# Reading a minibinder's interface with NE2248, side chain by side chain

Our starting design is a 63-residue minibinder that lays two helices against a mostly helical surface of the nucleotide-binding protein NE2248. Every structure and outcome here is computed, and none is measured.

Target sequence: MPSFDIVSEVDKQEIRNAVDQLNKEVSTRFDFKGSDARAEQTDYELYLYADDEFKLGQVMDILMTKFTKREIDVRCLEKGQTEKISGNKVKQKVTVKTGVESDLAKKIIKLVKDSKLKVQASIQGEVVRVTGAKRDILQEAIQLVKGSITELPLQFRNFRD

Starting binder: SGEDEGLNPAEALDRRQERLWRFLQEIYREAKARGRASERFEASFRFLEEQNEEYWRRRRASQ

In silico complex, binder last:
């Protein structure tokens, strides 16, 4: 029976590349000279540093431009609370969300069920699998999900017959 | 930079937002010119555009 998976994946190397471009820009700009402004990455967690909240906002803006330029959808970014650290400097955690977690997966399943399309949707680990009788019906399900689920970038993969 | 000199905090934030939006528009124009504006890129840019419009709507309401 035809099927596909709804996934949300972000290339970790592209995140590294964007963070590297951010740090290069910050290191050369006059308005950051002598500051502790930078970004650090561990897997899908980013930590932004700056000397004050205004500069932290500038670092976040740069992050958004580097992500956008590298085609990393900024909807994947989840901003944490700004924290004060020693020297009255500031730090902010930013998580790059990946995978279709349970709450989003349930929302997708409900959306598909309420649509009355002749498809079945189920949770398969970090993806949602959609099964239907024909590829045309699966394409309708894709358009429905694209139009209705806007909080996270989604990809449609693993098409099977 | 001299663009922020003599600005009150709200004006400084406005200048920051203007700079961000200008850079995003340049990225978008370059992507379009090179034939690299995928459907997904267009969706991401529309989201950023909506965020920029929201900033200015709130800024005007606070004046």
């Amino acid at each position: 029976m035809p099927s596909f998976d709804i996934v949300s994946e972000v290339d970790k190397q592209e995140i590294r590349n964007a963070v590297d471009q951010l740090n290069k820009e910050v290191s050369t700009r006059f308005d950051f000279k002598g500051s502790d402004a930078r970004a650090e990455q561990t897997d899908y967690e980013l930590y932004l540093y700056a000397d004050d909240e205004f500069k932290l906002g500038q670092v976040m803006d740069i992050l958004m431009t580097k992500f956008t330029k590298r085609e990393i959808d900024v909807r994947c970014l989840e901003k944490g609370q700004t924290e004060k650290i020693s020297g009255n400097k500031v730090k902010q955690k930013v998580t790059v969300k990946t995978g279709v977690e349970s709450d989003l997966a349930k929302k997708i399943i409900k959306l598909v069920k309420d649509s009355k399309l002749k498809v079945q949707a189920s949770i398969q680990g970090e993806v949602v699998r959609v099964t239907g009788a024909k590829r045309d019906i699966l394409q309708e399900a894709i358009q429905l999900v694209k139009g209705s689920i806007t909080e996270l970038p989604l990809q449609f993969r693993n098409f099977r017959d | 930079s001299g663009e922020d000199e003599g600005l009150n905090p709200a004006e400084a934030l406005d200048r920051r937002q203007e700079r961000l939006w200008r850079f995003l528009q340049e990225i978008y124009r370059e992507a379009k010119a090179r034939g690299r504006a995928s459907e997904r890129f267009e969706a991401s840019f529309r989201f950023l555009e909506e965020q920029n419009e929201e900033y200015w709507r709130r800024r005007r309401a606070s004046q």

On the binder's first helix, Ala12 and Leu13 rest against target Phe54. Binder Arg16 lies along target Phe54, Gly57 and Gln58 and forms a salt bridge with Asp61. Further on, binder Arg19 sits near target Arg29, while Leu20, Leu24 and Ile27 follow the target's helix from Asp61 to Lys69.

On the second helix, binder Glu39 pairs with target Lys146, and binder Phe41, Ser44, Phe47 and Leu48 cover the target's Thr68, Asp73, Val74 and Arg75. This design is our first lead, and each round alters whichever design leads at the time.

## Round 1: E39Y

Following E39Y, the complex is predicted to be far less stable. Binder Glu39 offers a negative charge to target Lys146, and a neutral tyrosine cannot keep that salt bridge. Losing it is a plausible cause, though the variant cannot be placed reliably on the target. Glu39 stays.

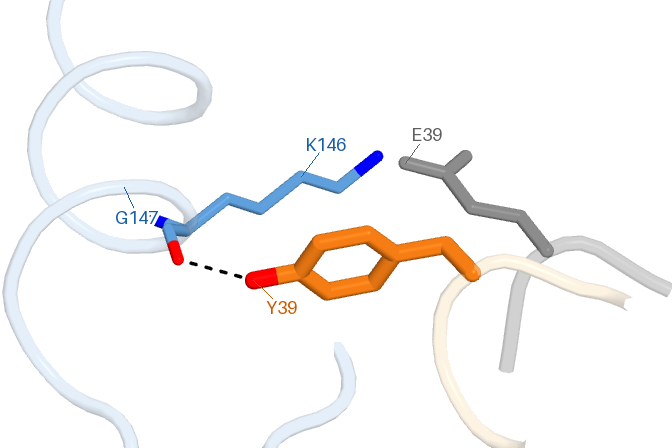
E39Y beside target Lys146 and Gly147, with the old side chain in gray, the new one in orange and target residues in blue. The close-ups each come from a single predicted structure, whose polar contacts are dashed; the text goes by what most predictions agree on, which may be fewer bonds.

## Round 2: I27Q/A43Y

Relative to the current lead, I27Q/A43Y makes the predicted interaction much weaker. Binder Ile27 nestles against target Thr65, Thr68 and Lys69, while Ala43 only grazes target Arg75. Glutamine makes a greasy contact polar and tyrosine adds bulk. Either could be responsible, and no dependable binding geometry emerges.

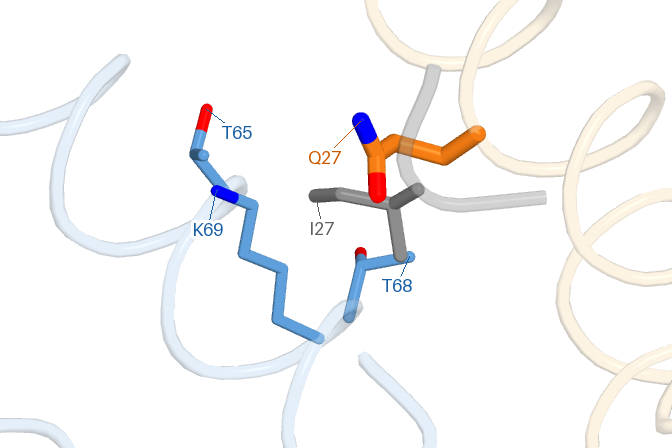
I27Q with target Thr65, Thr68 and Lys69.

## Round 3: I27V/E39Q

With I27V/E39Q, modelled binding appears greatly diminished. Valine shortens the binder's reach toward target Thr65, Thr68 and Lys69, and glutamine removes the charge facing target Lys146. Both look conservative, yet together they leave the binder's position uncertain. Their separate costs are unknown.

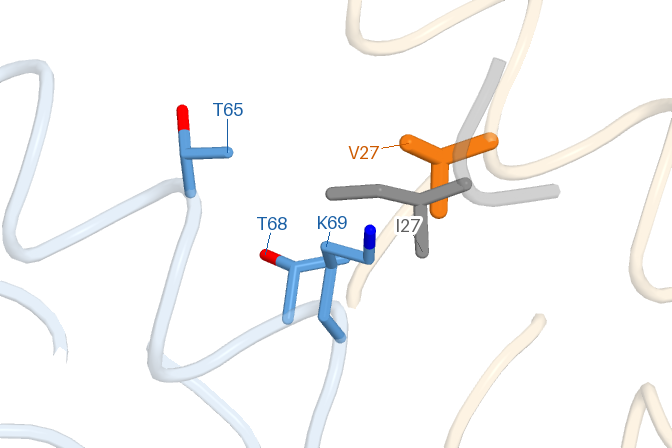
I27V alongside target Thr65, Thr68 and Lys69.

## Round 4: L48F

After L48F, the computed complex is much less stable. Leu48, on the binder's second helix, leans on target Val74. Phenylalanine is also hydrophobic, but the variant finds no convincing fit, suggesting that a broad, rigid ring suits this spot less well than leucine.

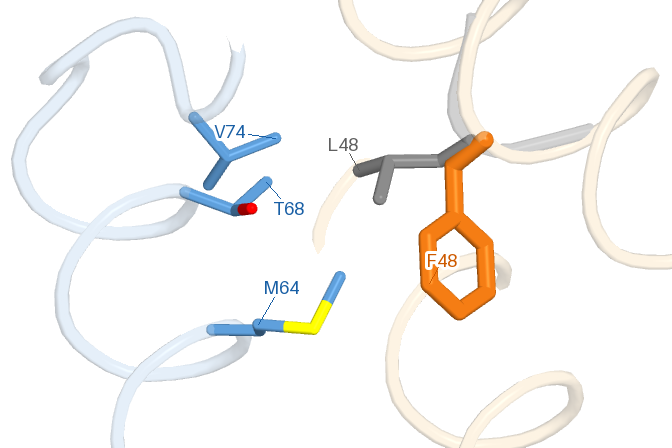
L48F overlaid on the earlier design's pose, with target Met64, Thr68 and Val74.

## Round 5: R16K

Compared with the current lead, R16K is expected to weaken the interaction sharply. Lysine keeps the positive charge that binder Arg16 presents to target Asp61, yet the binder no longer has a clear placement. Charge alone seems insufficient. Arginine's flat guanidinium tip can donate several hydrogen bonds, and its side chain may fit better along target Phe54, Gly57 and Gln58.

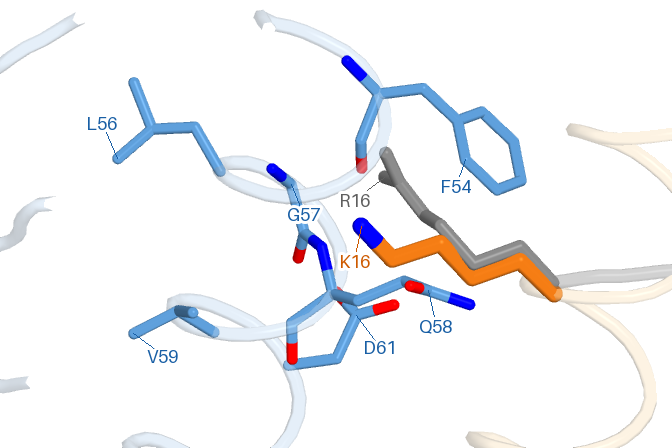
R16K overlaid on the earlier design's pose, near target Phe54, Gly57, Gln58 and Asp61.

## Round 6: F47I

In the presence of F47I, predicted binding falls steeply. Binder Phe47 covers target Val74 and Arg75, a natural setting for an aromatic ring, which can lie against both aliphatic carbons and arginine. The smaller, branched isoleucine probably cannot supply that surface, although its own contacts are uncertain. The starting design still leads.

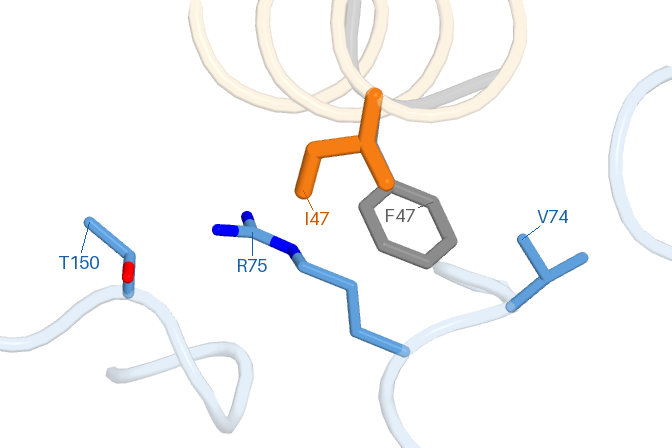
F47I overlaid on the earlier design's pose, with target Val74, Arg75 and Thr150.

## Round 7: D4Y

Following D4Y, the complex is predicted to be far more stable. Asp4, in the binder's N-terminal loop, hardly reaches target Phe54, whereas tyrosine settles against it. Replacing a small, charged group with an aromatic ring likely buries more of this hydrophobic residue, complementing binder Ala12 and Leu13. D4Y is carried forward in the current lead.

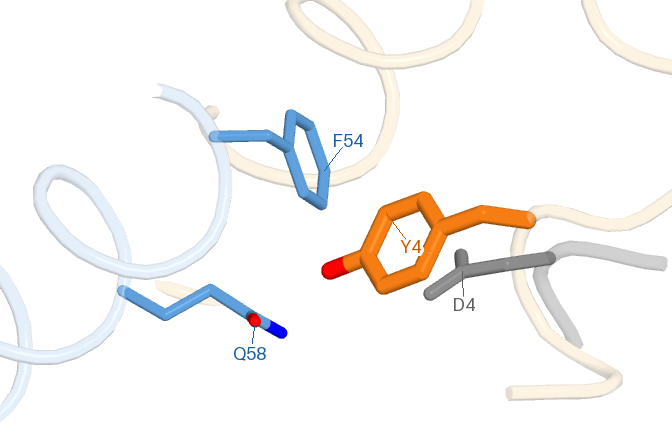
D4Y with target Phe54 and Gln58.

## Round 8: I27S/E39Y

Relative to the current lead, I27S/E39Y makes the modelled interaction far weaker. Binder Ser27 keeps contact with target Thr68 but gives up Thr65 and Lys69. Binder Tyr39 trades the salt bridge for packing against target Lys146 and Phe156, plus a hydrogen bond to the backbone of Leu154.

Other contacts appear, including a salt bridge from binder Arg34 to target Glu71. They apparently fail to repay the losses, so new contacts alone are a poor guide to quality.

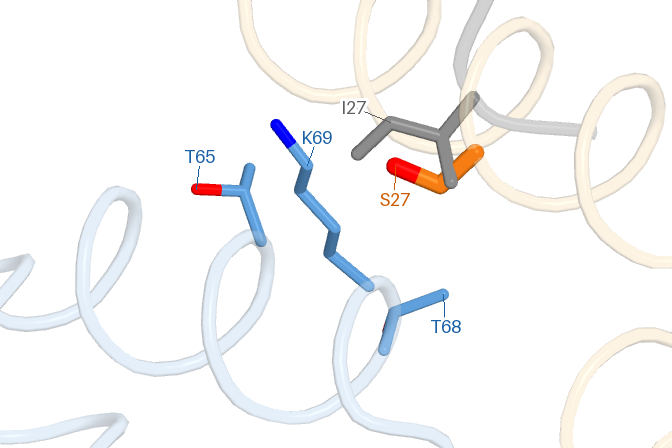
I27S with target Thr65, Thr68 and Lys69.

## Round 9: Y4A

With Y4A, computed binding appears greatly reduced. Binder Ala4 has no lasting contact with the target, and a new touch between binder Phe23 and target Thr65 does not compensate. This suggests that the gain from D4Y comes from the ring meeting target Phe54, beyond simply removing aspartate's charge.

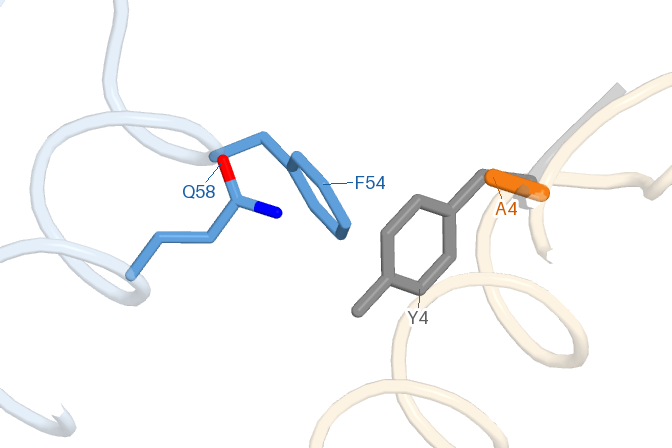
Y4A beside target Phe54 and Gln58.

## Round 10: I27E

After I27E, the predicted complex is less stable. Binder Glu27 still touches target Lys69 but forms no salt bridge with it, and the packing against target Thr65 and Thr68 disappears. Changed on its own here, position 27 seems to benefit more from hydrophobic coverage than from a negative charge near the lysine.

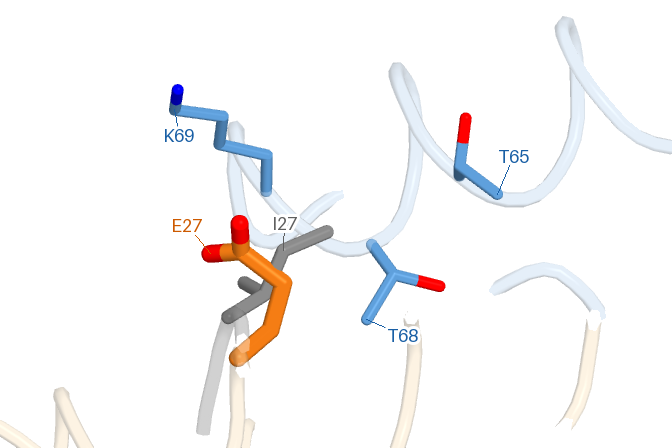
I27E alongside target Thr65, Thr68 and Lys69.

## Round 11: R16F

Against the current lead, R16F makes the computed interaction much weaker. Phenylalanine could in principle pack beside target Phe54, but it cannot replace binder Arg16's salt bridge to target Asp61, and no trustworthy arrangement results. Bulk without charge seems no more adequate than lysine's charge without arginine's shape.

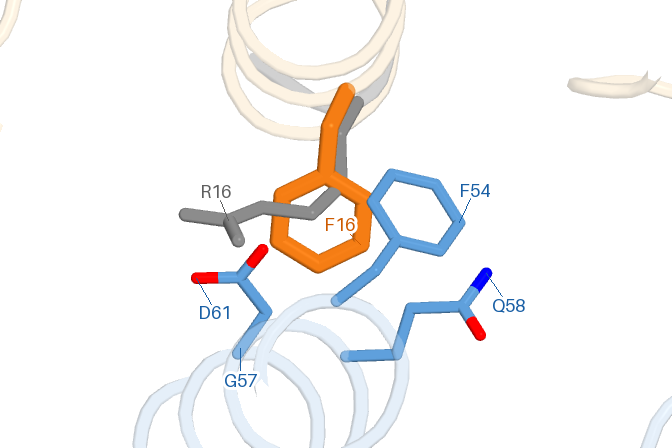
R16F with target Phe54, Gly57, Gln58 and Asp61.

## Round 12: Y4I

In the presence of Y4I, modelled binding appears diminished. Isoleucine is hydrophobic, but it fails to maintain the contact that binder Tyr4 makes with target Phe54. As with alanine, the likely shortfall is the reach and flat face of a ring. Tyr4 stays.

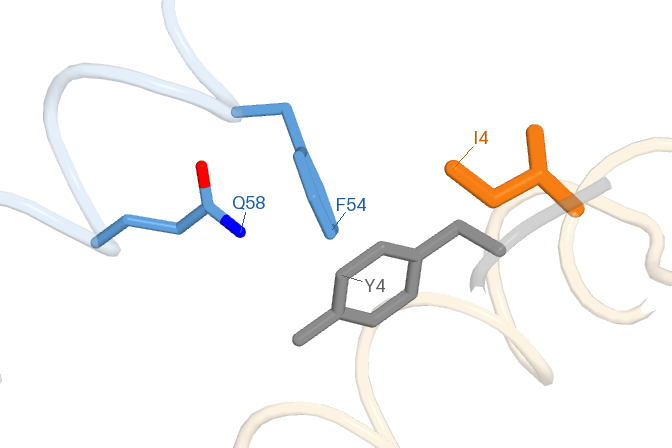
Y4I near target Phe54 and Gln58.

## Round 13: R19E/R40Q

Following R19E/R40Q, the complex is expected to be more stable. Binder Arg19 holds a positive charge close to target Arg29, and glutamate turns that likely repulsion into a salt bridge. On the second helix, binder Arg40 only skims target Glu71, Asp73 and Gln155, whereas glutamine hydrogen-bonds to the Glu71 backbone and to Gln155.

Both changes make chemical sense, but they arrive together, so neither can claim the gain alone. Both join Tyr4 in the current lead.

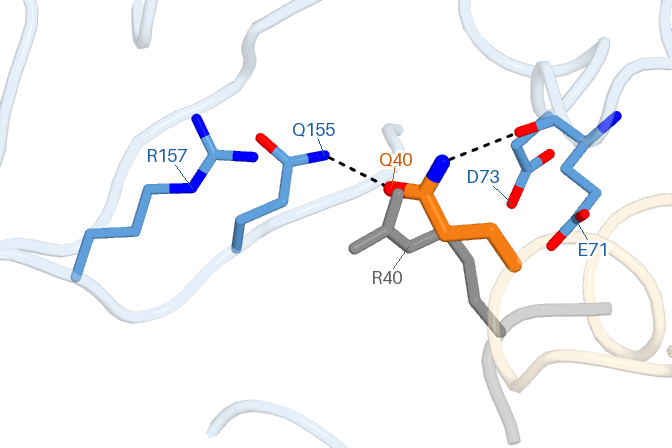
R40Q among target Glu71, Asp73, Gln155 and Arg157.

## Round 14: E30D

Relative to the current lead, E30D leaves the predicted interaction about as strong as before. Position 30, on the binder's first helix, makes no persistent target contact with either side chain, so shortening it while keeping the charge plausibly matters little. The current lead keeps Glu30.

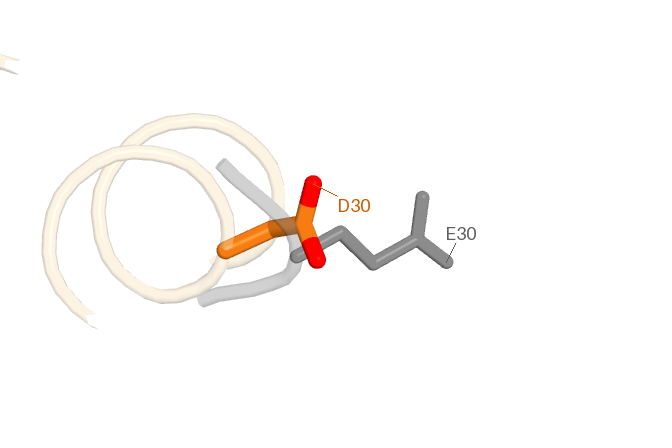
E30D, with no target residue close enough to be drawn.

## Round 15: A43R

With A43R, computed binding appears reduced. Binder Ala43 sits at the fringe of target Asp73 and Arg75. Arginine merely brushes target Arg75 and Thr150, and binder Gln40 loses its hydrogen bond to target Gln155. That loss, or bringing like charges together, may account for the decline.

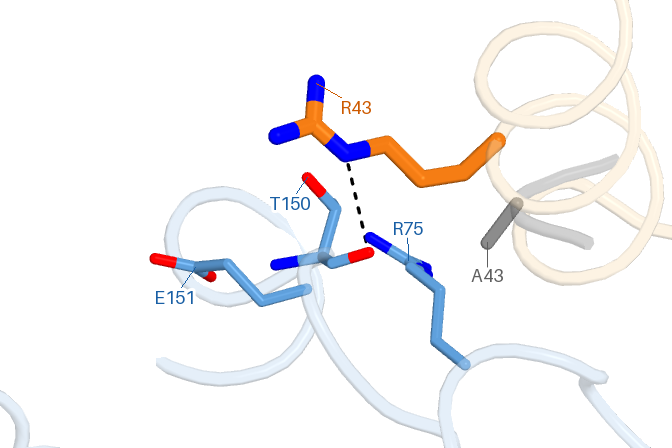
A43R with target Arg75, Thr150 and Glu151, the old binder overlaid on the new pose.

## Round 16: L13M/S38Y

After L13M/S38Y, the modelled complex is less stable. Binder Met13 rests on target Phe54 as leucine does. In the binder's connecting loop, Tyr38 gives up serine's hydrogen bond to target Glu71 and finds no steady replacement, while binder Gln40 lets go of target Gln155. The lost polar contacts are plausible causes, but methionine may contribute too.

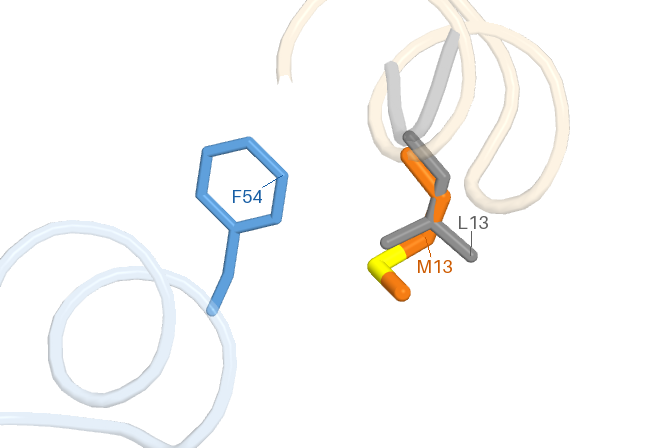
L13M beside target Phe54.

## Round 17: L20Q/L48Y

Compared with the current lead, L20Q/L48Y is predicted to make the interaction far weaker. Binder Gln20 stays against target Asp61, adding hydrogen bonds to its backbone and to Thr65. Binder Tyr48 retains leucine's contacts with target Met64 and Val74 and hydrogen-bonds to the Met64 backbone and Thr68.

Elsewhere, binder Leu24 slips off target Thr65, binder Ser44 off target Asp73, and binder Gln40 loses target Gln155. Polar groups must shed water to enter an interface, so the new bonds may earn too little to offset the disturbed fit.

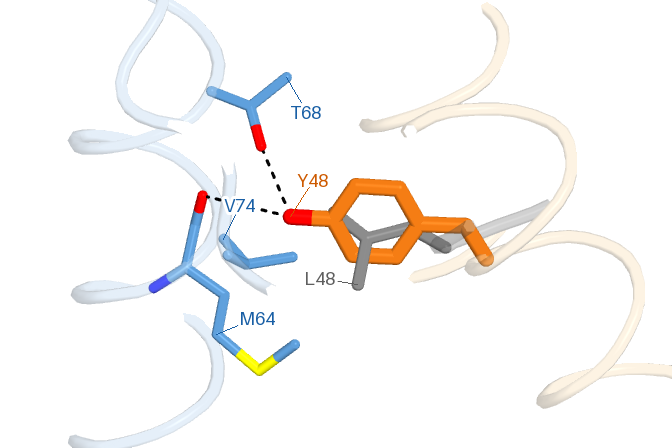
L48Y with target Met64, Thr68 and Val74.

## Round 18: R16H/F45T

In the presence of R16H/F45T, predicted binding drops sharply. Binder His16 hydrogen-bonds to target Arg29 and Asp61 and touches Gln58 and Ile62, but the salt bridge is gone. Binder Tyr4 and Ala12 leave target Phe54, with Tyr4 moving to target Arg29 and Asp31, and binder Leu24 loses target Thr65.

Binder position 45 only grazes target Thr68 either way. The other Arg16 replacements make histidine the likelier cause, although F45T is not tested alone.

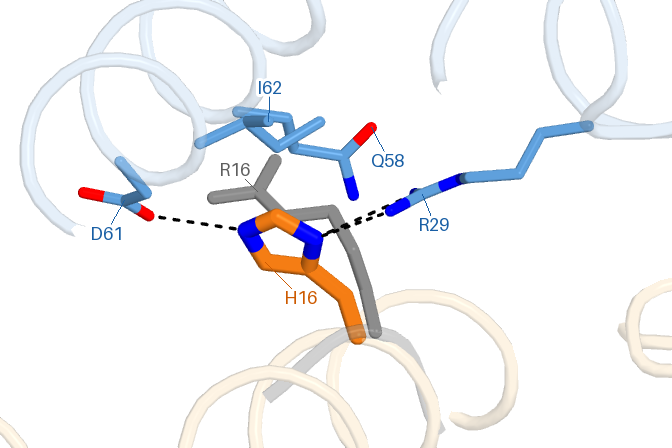
R16H with target Arg29, Gln58, Asp61 and Ile62, the old binder overlaid on the new pose.

## Round 19: S44R

Following S44R, the computed complex is far less stable. In the current lead, binder Ser44 tucks against target Thr68 and Asp73, hydrogen-bonding to Thr68 and the Val74 backbone. Arginine is probably too large for this niche, and the variant cannot be positioned with confidence. Ser44 stays.

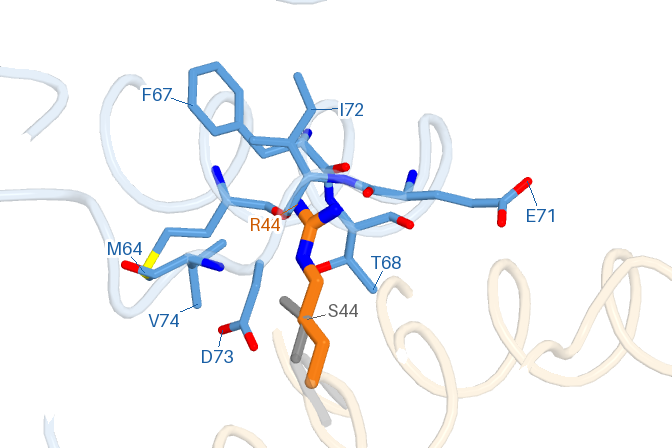
S44R overlaid on the earlier design's pose, with target residues including Thr68, Asp73 and Val74.

## What the predictions favor

The best design overall carries D4Y/R19E/R40Q. It ranks far above the start, and its interface is predicted with confidence.

Final binder: SGEYEGLNPAEALDRRQEELWRFLQEIYREAKARGRASEQFEASFRFLEEQNEEYWRRRRASQ

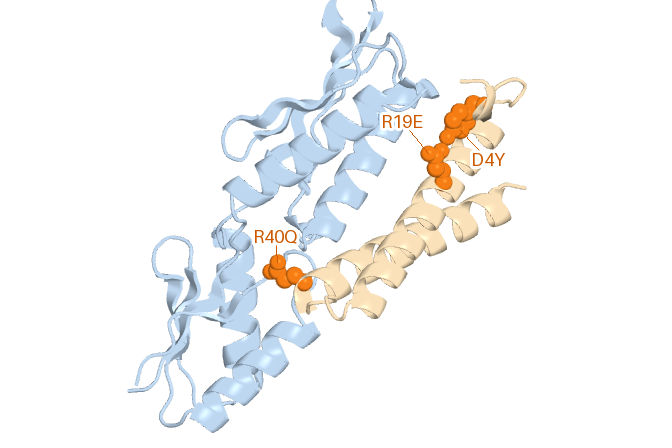
The final complex, with the target in pale blue, the binder in pale orange and the side chains changed by D4Y/R19E/R40Q as orange spheres.

Around target Phe54, the predictions favor tyrosine at binder position 4, alongside Ala12 and Leu13. They favor arginine specifically at binder position 16, where it combines packing with a salt bridge to target Asp61. The hydrophobic contacts continue through binder Leu20, Leu24, Ile27 and Phe41, with a ring preferred at 47 and leucine at 48 against target Val74.

Among the polar contacts, the favored design sets binder Glu19 and Glu39 opposite target Arg29 and Lys146. Binder Ser38 and Gln40 hydrogen-bond to target Glu71, and little Ser44 fits beside target Thr68. The evidence for binder positions 19, 38 and 40 comes only from paired changes.

The predictions discourage removing the rings at binder positions 4 and 47, replacing Arg16, neutralizing Glu39, making position 27 polar, or crowding positions 43, 44 and 48 with larger side chains. Extra hydrogen bonds look worthwhile on this target only when the existing packing and charge pairs survive.